Designing a minibinder against a HEAT repeat protein

The target is a HEAT repeat domain-containing protein from Actinomycetes: MQDGPSPELDDLLLAGYFTPERAAELDAAQPGTRGSVLGWAREALAAGNWARAGGLVNLAAALRVPGLGELLCGLVETGDVRPGGPNLEDAVDILGELQDEQAVGPLFRLVQRVVEAGTDAPAFWLCQKAVFSLAEIGTDEADARLIELTGEAWPGPVRWHAAVALGVEDELGFDEDELLNER

The starting design is a helical minibinder of 66 residues: GQYTDRAERLLDRGFSIKFVVLKIIYRAPREDGIKFLAEFIEGRDLRELLKEVAEFIDRILEEANS

Predicted starting complex, target first:
Amino acid sequence: MQDGPSPELDDLLLAGYFTPERAAELDAAQPGTRGSVLGWAREALAAGNWARAGGLVNLAAALRVPGLGELLCGLVETGDVRPGGPNLEDAVDILGELQDEQAVGPLFRLVQRVVEAGTDAPAFWLCQKAVFSLAEIGTDEADARLIELTGEAWPGPVRWHAAVALGVEDELGFDEDELLNER
Amino acid sequence: GQYTDRAERLLDRGFSIKFVVLKIIYRAPREDGIKFLAEFIEGRDLRELLKEVAEFIDRILEEANS
């Protein structure tokens, strides 16, 4: 399918929400959507149209389209973590929901990039979401990375969220006031 | 709702209630997160959990809307 989405679908993409049932209805109403949605998402990403790309990625997730994990791993590896870039928070969340085992490396490297870039509100959310998606993936490699992220070389908020994911935050003795100040 | 269903699936996998609550709150828009908390707390004694993480939950809900 080489055609773009219909104007009606474009309006729904701006709304940004899809249940699996709604996504299936849209796919049935516009034949070829399931086969085309990743192509449309790649085009929107290449054009820097982050809102449209985010809607298409959410649609692809609701449709369970093959290849979404690979697309999102690439986005997480290369996406700008600063404000005004692609919707990396949704990409990170979807990779955890998919339990995409290939995402463990990309997610860990994203945490490293976020920590290196410093903090602001989007970076704070992105980092903590990536830590929690590592937990949701749950492979031995992901667990090993979470244990590493509890280490003293990492910022307190990263350490705490990794510890919460592992269920050991009480054993590690975190100072909640200190965590709130390190945002 | 969808968030409550996801929360229960995470609990079935052995994640702590604290992890599950934070994971859902981080994902959900603010109003949906508040609804989730109200539904998830109903029938459970979660007062100590909420007291323990109240400042983080309040901060999370504030920043999710920024």
């Amino acid at each position: 399918m080489q055609d773009g989405p219909s104007p009606e679908l474009d309006d729904l993409l701006l709304a940004g929400y899809f249940t699996p049932e709604r996504a299936a209805e849209l796919d049935a109403a516009q034949p070829g959507t399931r086969g085309s949605v990743l192509g449309w998402a790649r085009e929107a990403l290449a054009a820097g149209n982050w809102a449209r790309a985010g809607g298409l990625v959410n649609l692809a997730a609701a449709l369970r389209v093959p290849g979404l994990g690979e697309l999102l791993c690439g986005l997480v590896e290369t996406g700008d973590v600063r404000p005004g870039g692609p919707n990396l928070e949704d990409a990170v969340d979807i990779l955890g929901e998919l339990q995409d085992e290939q995402a463990v490396g990309p997610l860990f490297r994203l945490v490293q990039r976020v920590v290196e870039a410093g903090t602001d509100a989007p970076a704070f959310w992105l980092c903590q979401k990536a830590v929690f998606s590592l937990a949701e993936i749950g492979t031995d490699e992901a667990d090993a990375r979470l244990i590493e992220l509890t280490g003293e070389a990492w910022p307190g908020p990263v350490r705490w969220h990794a510890a919460v994911a592992l269920g050991v935050e009480d054993e590690l003795g975190f100072d909640e006031d200190e965590l709130l100040n390190e945002r | 709702g969808q968030y409550t269903d996801r929360a229960e699936r995470l609990l079935d996998r052995g994640f702590s209630i604290k992890f599950v609550v934070l994971k859902i709150i981080y994902r959900a828009p603010r109003e949906d997160g508040i609804k989730f908390l109200a539904e998830f707390i109903e029938g459970r004694d979660l007062r100590e959990l909420l007291k323990e993480v109240a400042e983080f939950i309040d901060r999370i809900l504030e920043e999710a809307n920024s």

The site has a hydrophobic middle, formed by target W125, F132, A135, W160 and V164, and an acidic flank, formed by target D93, E97 and E136. Helix 2 of the binder lays F19, L22 and Y26 across the middle, while its K23 and R27 join R6 of helix 1 in pairing with the acids. All structures and binding effects here are computed rather than measured, and they may be mistaken. Each variant is built on the best design so far, called the baseline, and compared with it.

When Y26F in helix 2 and F56L and R59E in helix 4 are introduced into the starting design, predicted binding declines sharply. In the baseline, binder Y26 hydrogen-bonds to target H161, binder F56 rests on target W160, E176, L179 and L180, and binder R59 only grazes target L180. The variant cannot be placed reliably. Losing the hydroxyl or shrinking F56 could matter, but the effects cannot be separated.

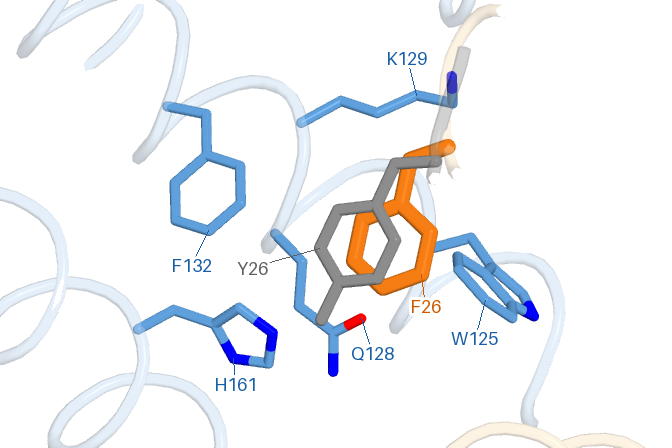
Y26F is shown with target W125, Q128, K129, F132 and H161, with the old side chain gray, the new one orange and the target residues blue. The close-ups each come from a single predicted structure, whose polar contacts are dashed; the description keeps to bonds found in a majority of the models.

Modeled next are S16M, in a loop, and R59W and E63F, in helix 4, which appear to impair binding severely. Binder S16 and R59 hardly reach the target, whereas binder E63 forms a salt bridge with target R183. Phenylalanine cannot keep that bridge, though without a dependable model of the complex the cause remains open.

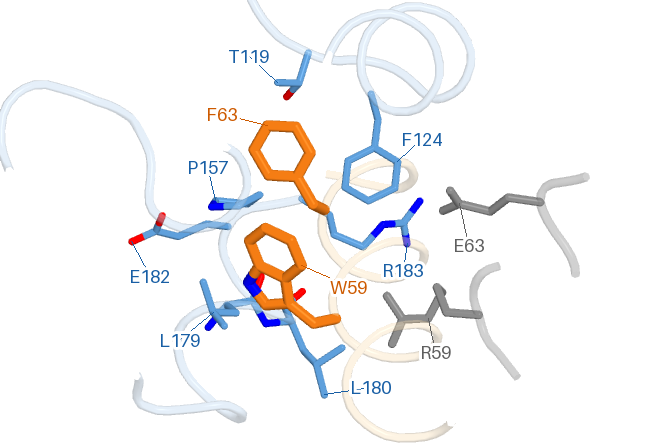
R59W and E63F are overlaid on the baseline pose near target F124, L179, L180 and R183.

As a result of L22W in helix 2, predicted affinity is lost. The leucine fits against target F132 and W160, and the variant finds no convincing placement. The space beside those rings is probably too small for tryptophan.

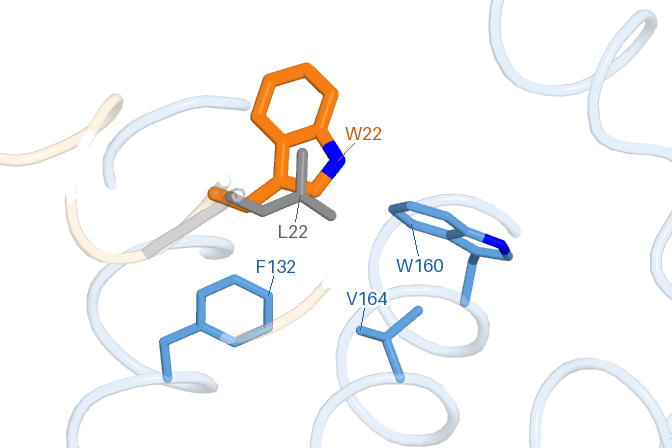
L22W is shown with target F132, W160 and V164.

Y26T, together with V53R and E63W in helix 4, weakens modeled binding. Threonine still touches target W125 and makes a backbone hydrogen bond with target K129, but gives up target F132 and H161. Binder W63 trades the bridge to target R183 for packing on target F124, W125 and L180. Binder R53 and R59 gain salt bridges to target E176 and D177, respectively. The additions seem not to repay the losses.

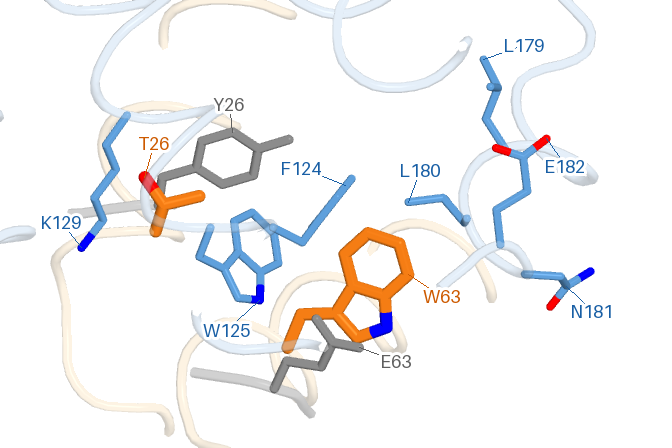
Y26T and E63W are shown with target F124, W125, K129 and L180.

For Y26K against the baseline, the computed outcome is strongly negative for binding. Tyrosine packs among target W125, F132 and H161 and hydrogen-bonds to the histidine, while the lysine variant has no trustworthy pose. This substitution isolates position 26 and suggests that a flexible, charged chain is a poor replacement for a ring among aromatic neighbors.

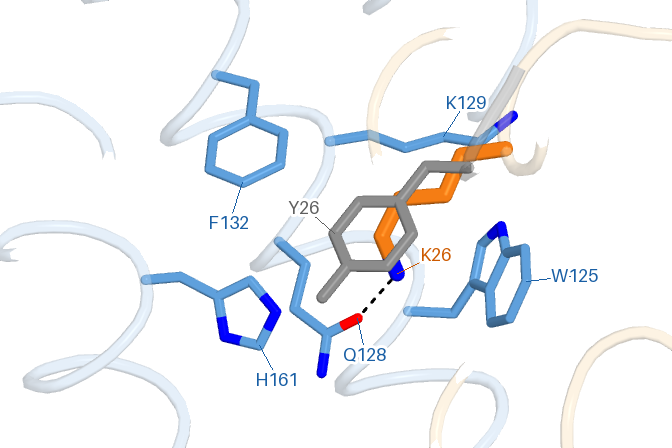
Y26K is shown with target W125, Q128, K129, F132 and H161.

Versus the baseline, the R6Y variant is predicted to be much the stronger binder. In helix 1, arginine bridges to target E97 and E136, whereas tyrosine lies against E136 and hydrogen-bonds to it. Binder K23 also loses its bridge to target D93. The contacts do not readily explain the gain, although a ring may suit this edge better than another positive charge. R6Y is carried forward.

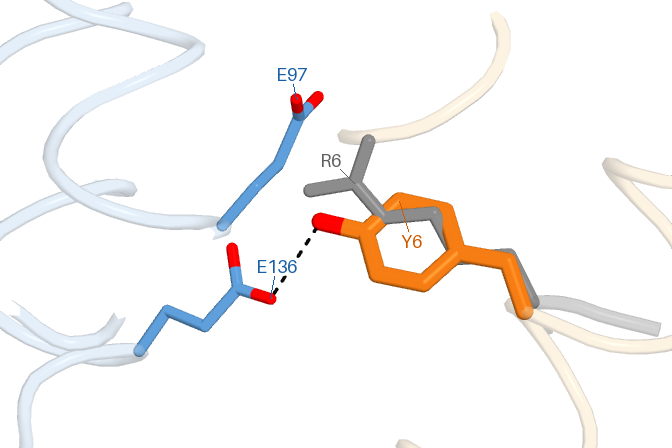
R6Y is shown with target E97 and E136.

When K18M, F19Y and Y26L enter helix 2 of this new baseline, predicted binding falls steeply. Methionine packs on target W160 and V164 but forfeits the salt bridge to target E169. Binder Y19 keeps the old packing and adds a hydrogen bond to the backbone of target F132. Leucine stays against target W125 and reaches target Q128, but loses target F132 and H161. Positions 18 and 26 are both plausible causes, and neither is isolated.

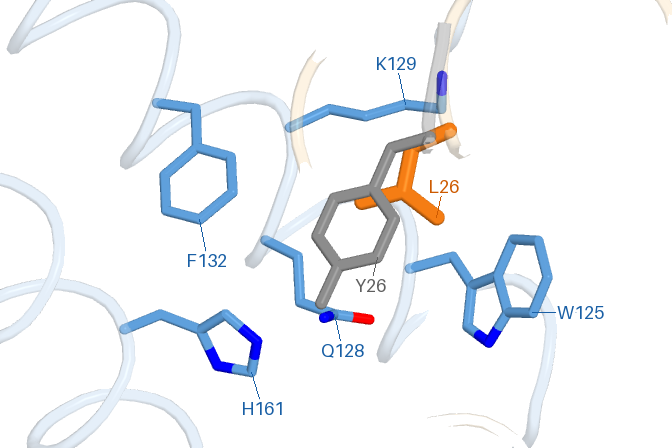
Y26L is shown with target W125, Q128, K129, F132 and H161.

The substitution modeled in this case is K35R, in helix 3, and it appears to leave binding about the same. Neither side chain makes lasting contact with the target, and the charge is conserved. The baseline keeps its lysine.

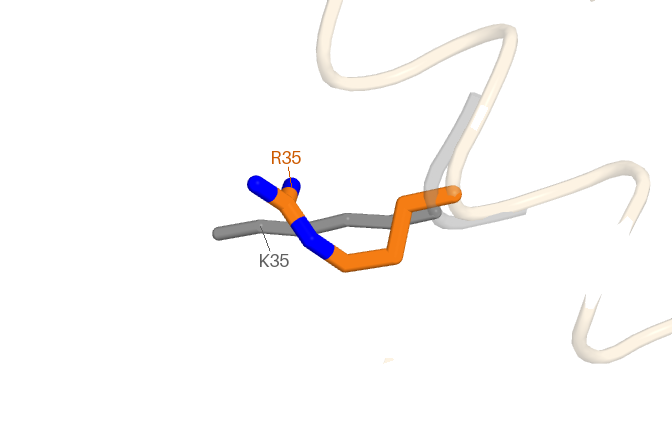
K35R is shown with no target residue near enough to draw.

As a result of Y6F, K23N and D32E, a great deal of predicted affinity is gained. Without its hydroxyl, the ring at binder position 6 leaves target E136 for target E97. Binder N23 keeps lysine's packing on target F132 and replaces the salt bridge to target E136 with a hydrogen bond. In helix 3, binder D32 brushes target Y17, while binder E32 has no steady partner.

The pose also shifts. Binder R27 gains a bridge to target E136 and loses one to target D90, binder F19 and Y26 add packing on target V164 and K129, respectively, and binder L10 leaves target E136. In this arrangement helix 3 lies along target W160, L179 and L180, and the end of helix 4 meets the target loop from Y17 to T19. A shorter residue 23 may let helix 2 settle better, but no substitution can take sole credit. All three pass into the baseline.

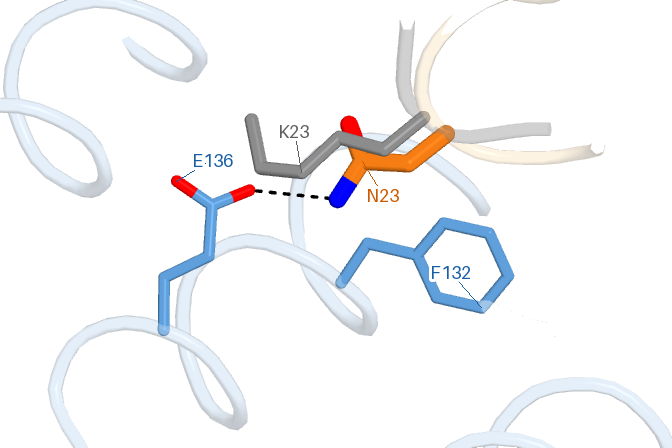
K23N is shown with target F132 and E136.

F15Y greatly weakens predicted binding. The phenylalanine, in the loop before helix 2, sits on target A135, and the variant cannot be positioned with confidence. The added hydroxyl may crowd this nonpolar contact or be buried without a partner.

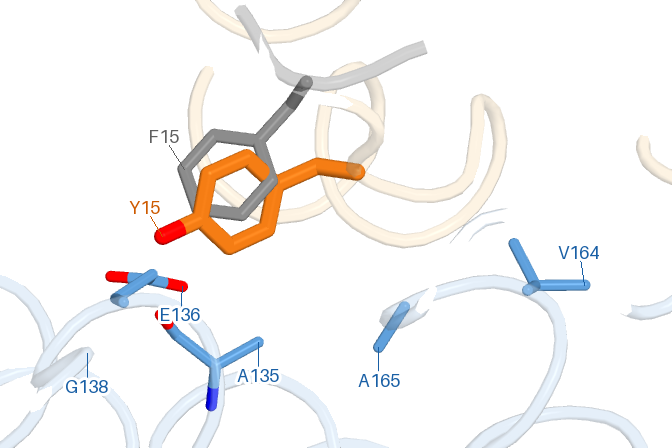
F15Y is overlaid on the baseline pose near target A135, E136, V164 and A165.

Computed against the baseline, R27H is strongly negative for binding. From helix 2, arginine forms salt bridges with target D93, E97 and E136. No reliable pose emerges with histidine, which is shorter and mostly neutral, and so presumably cannot hold this acidic cluster.

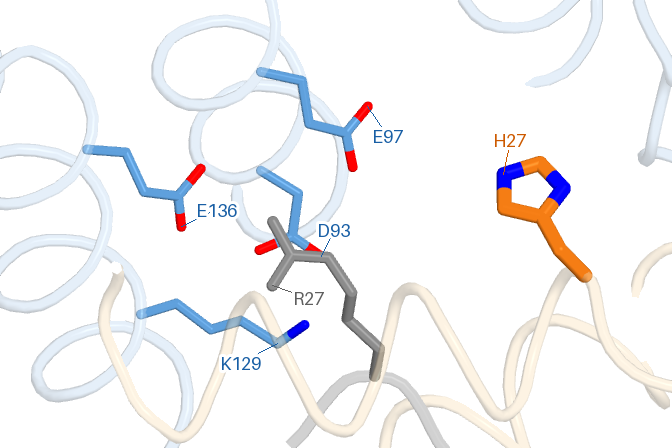
R27H is overlaid on the baseline pose near target D93, E97, K129 and E136.

Versus the baseline, the N23R variant is expected to be much the weaker binder. Asparagine touches target F132 and hydrogen-bonds to target E136, while arginine keeps that packing and bridges to target D93, E97 and E136. However, the pose moves: binder F56 returns to target W160 and E176, binder F6 leaves target E97, and binder Y26 loses packing on target Q128 and K129. The extra salt bridges may come at the expense of overall fit.

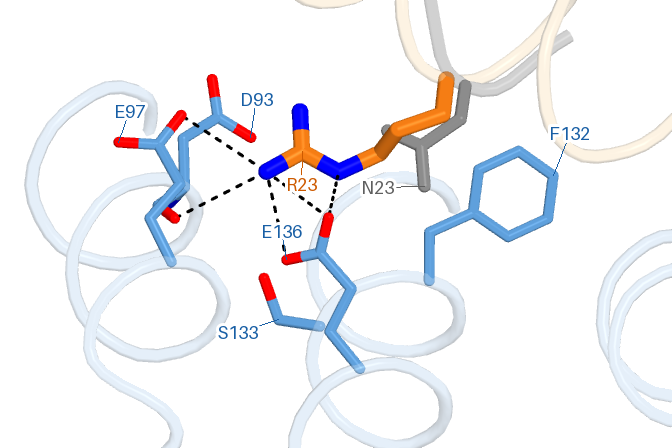
N23R is shown with target D93, E97, F132 and E136.

When N23L, Y26F and A64T are introduced, modeled binding drops heavily. The first two remove the groups that hydrogen-bond to target E136 and H161, while binder A64, in helix 4, has no stable contact to lose. The missing polar groups are a reasonable suspect, but the variant yields no dependable structure to check.

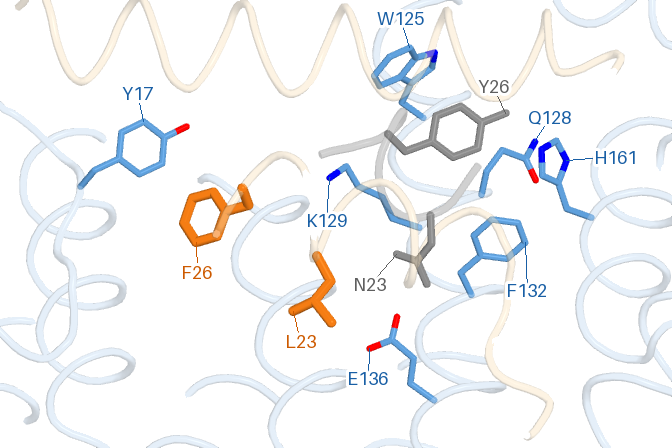
Y26F and N23L are overlaid on the baseline pose near target W125, F132, E136 and H161.

Modeled here is L37V, in helix 3, and it appears to impair binding greatly. Leucine packs against target L179 and L180, whereas valine makes no steady contact, probably because it is too short. Elsewhere, binder F6, K18 and Y26 lose packing on target E97, E169 and K129, respectively, although Y26 gains a backbone hydrogen bond with target W125.

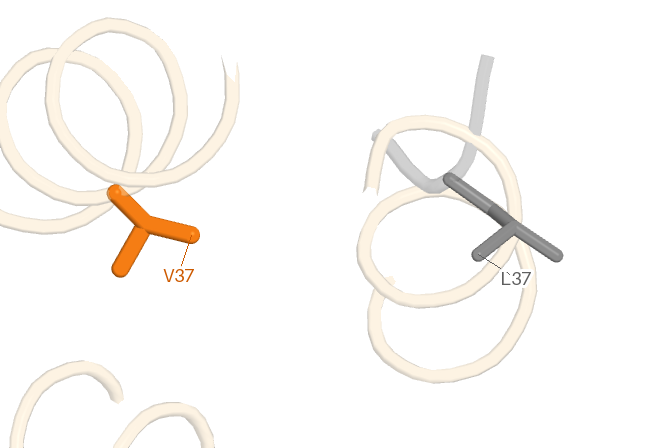
L37V is shown with the baseline binder laid onto the variant's pose and no target residue near enough to draw.

As a result of N65T, much predicted affinity is lost. Near the end of helix 4, asparagine hydrogen-bonds to the backbone of target Y17 and T19 and nestles against target F18, T19 and R22. The variant has no credible placement, and the likely reason is that branched threonine cannot reproduce the amide's geometry.

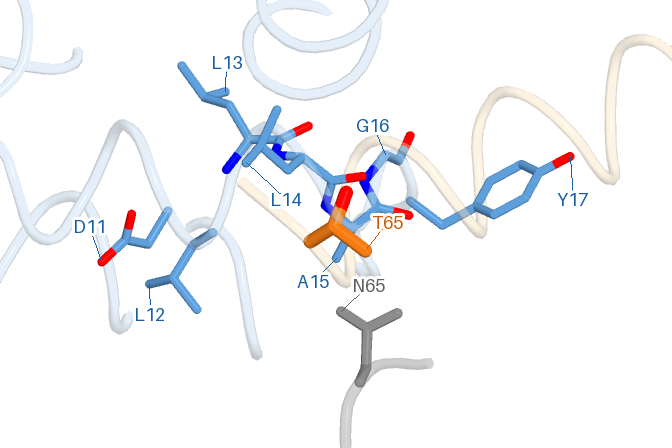
N65T is overlaid on the baseline pose near target residues D11 through Y17.

The best design overall carries R6F, K23N and D32E relative to the start, and is predicted to bind far better, with a confidently modeled interface: GQYTDFAERLLDRGFSIKFVVLNIIYRAPREEGIKFLAEFIEGRDLRELLKEVAEFIDRILEEANS

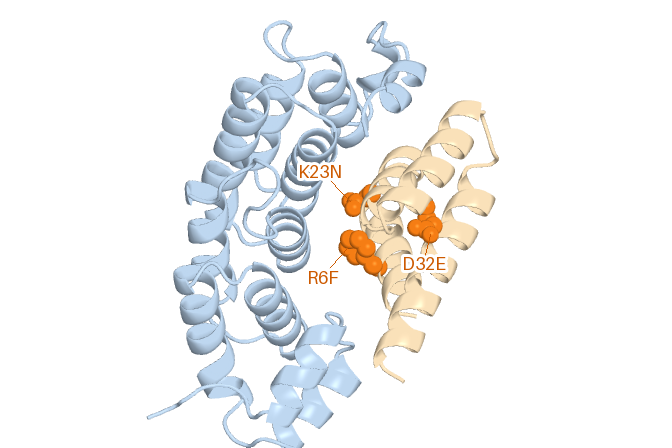
The final complex is shown with the target pale blue, the binder pale orange and the side chains of R6F, K23N and D32E as orange spheres.

The predictions favor a binder that covers the hydrophobic middle with F15, F19, L22 and Y26. Position 26 is best served by tyrosine, with its ring against target W125 and F132 and a hydrogen bond to target H161, and every variant replacing it fares worse. At the acidic flank, they favor arginine at binder position 27, an aromatic ring at 6 and, less certainly, a compact neutral amide at 23. Binder K18 supplies a positive charge for target E169 and E176, binder L37 the nonpolar reach to target L179 and L180, and binder N65 an amide for the target's loop backbone. In the binder, the predictions argue against a hydroxyl at 15, tryptophan's bulk at 22, arginine at 23, and shorter side chains at 27, 37 or 65. Although this target is acidic, well-placed charge and close fit appear to count for more than additional salt bridges.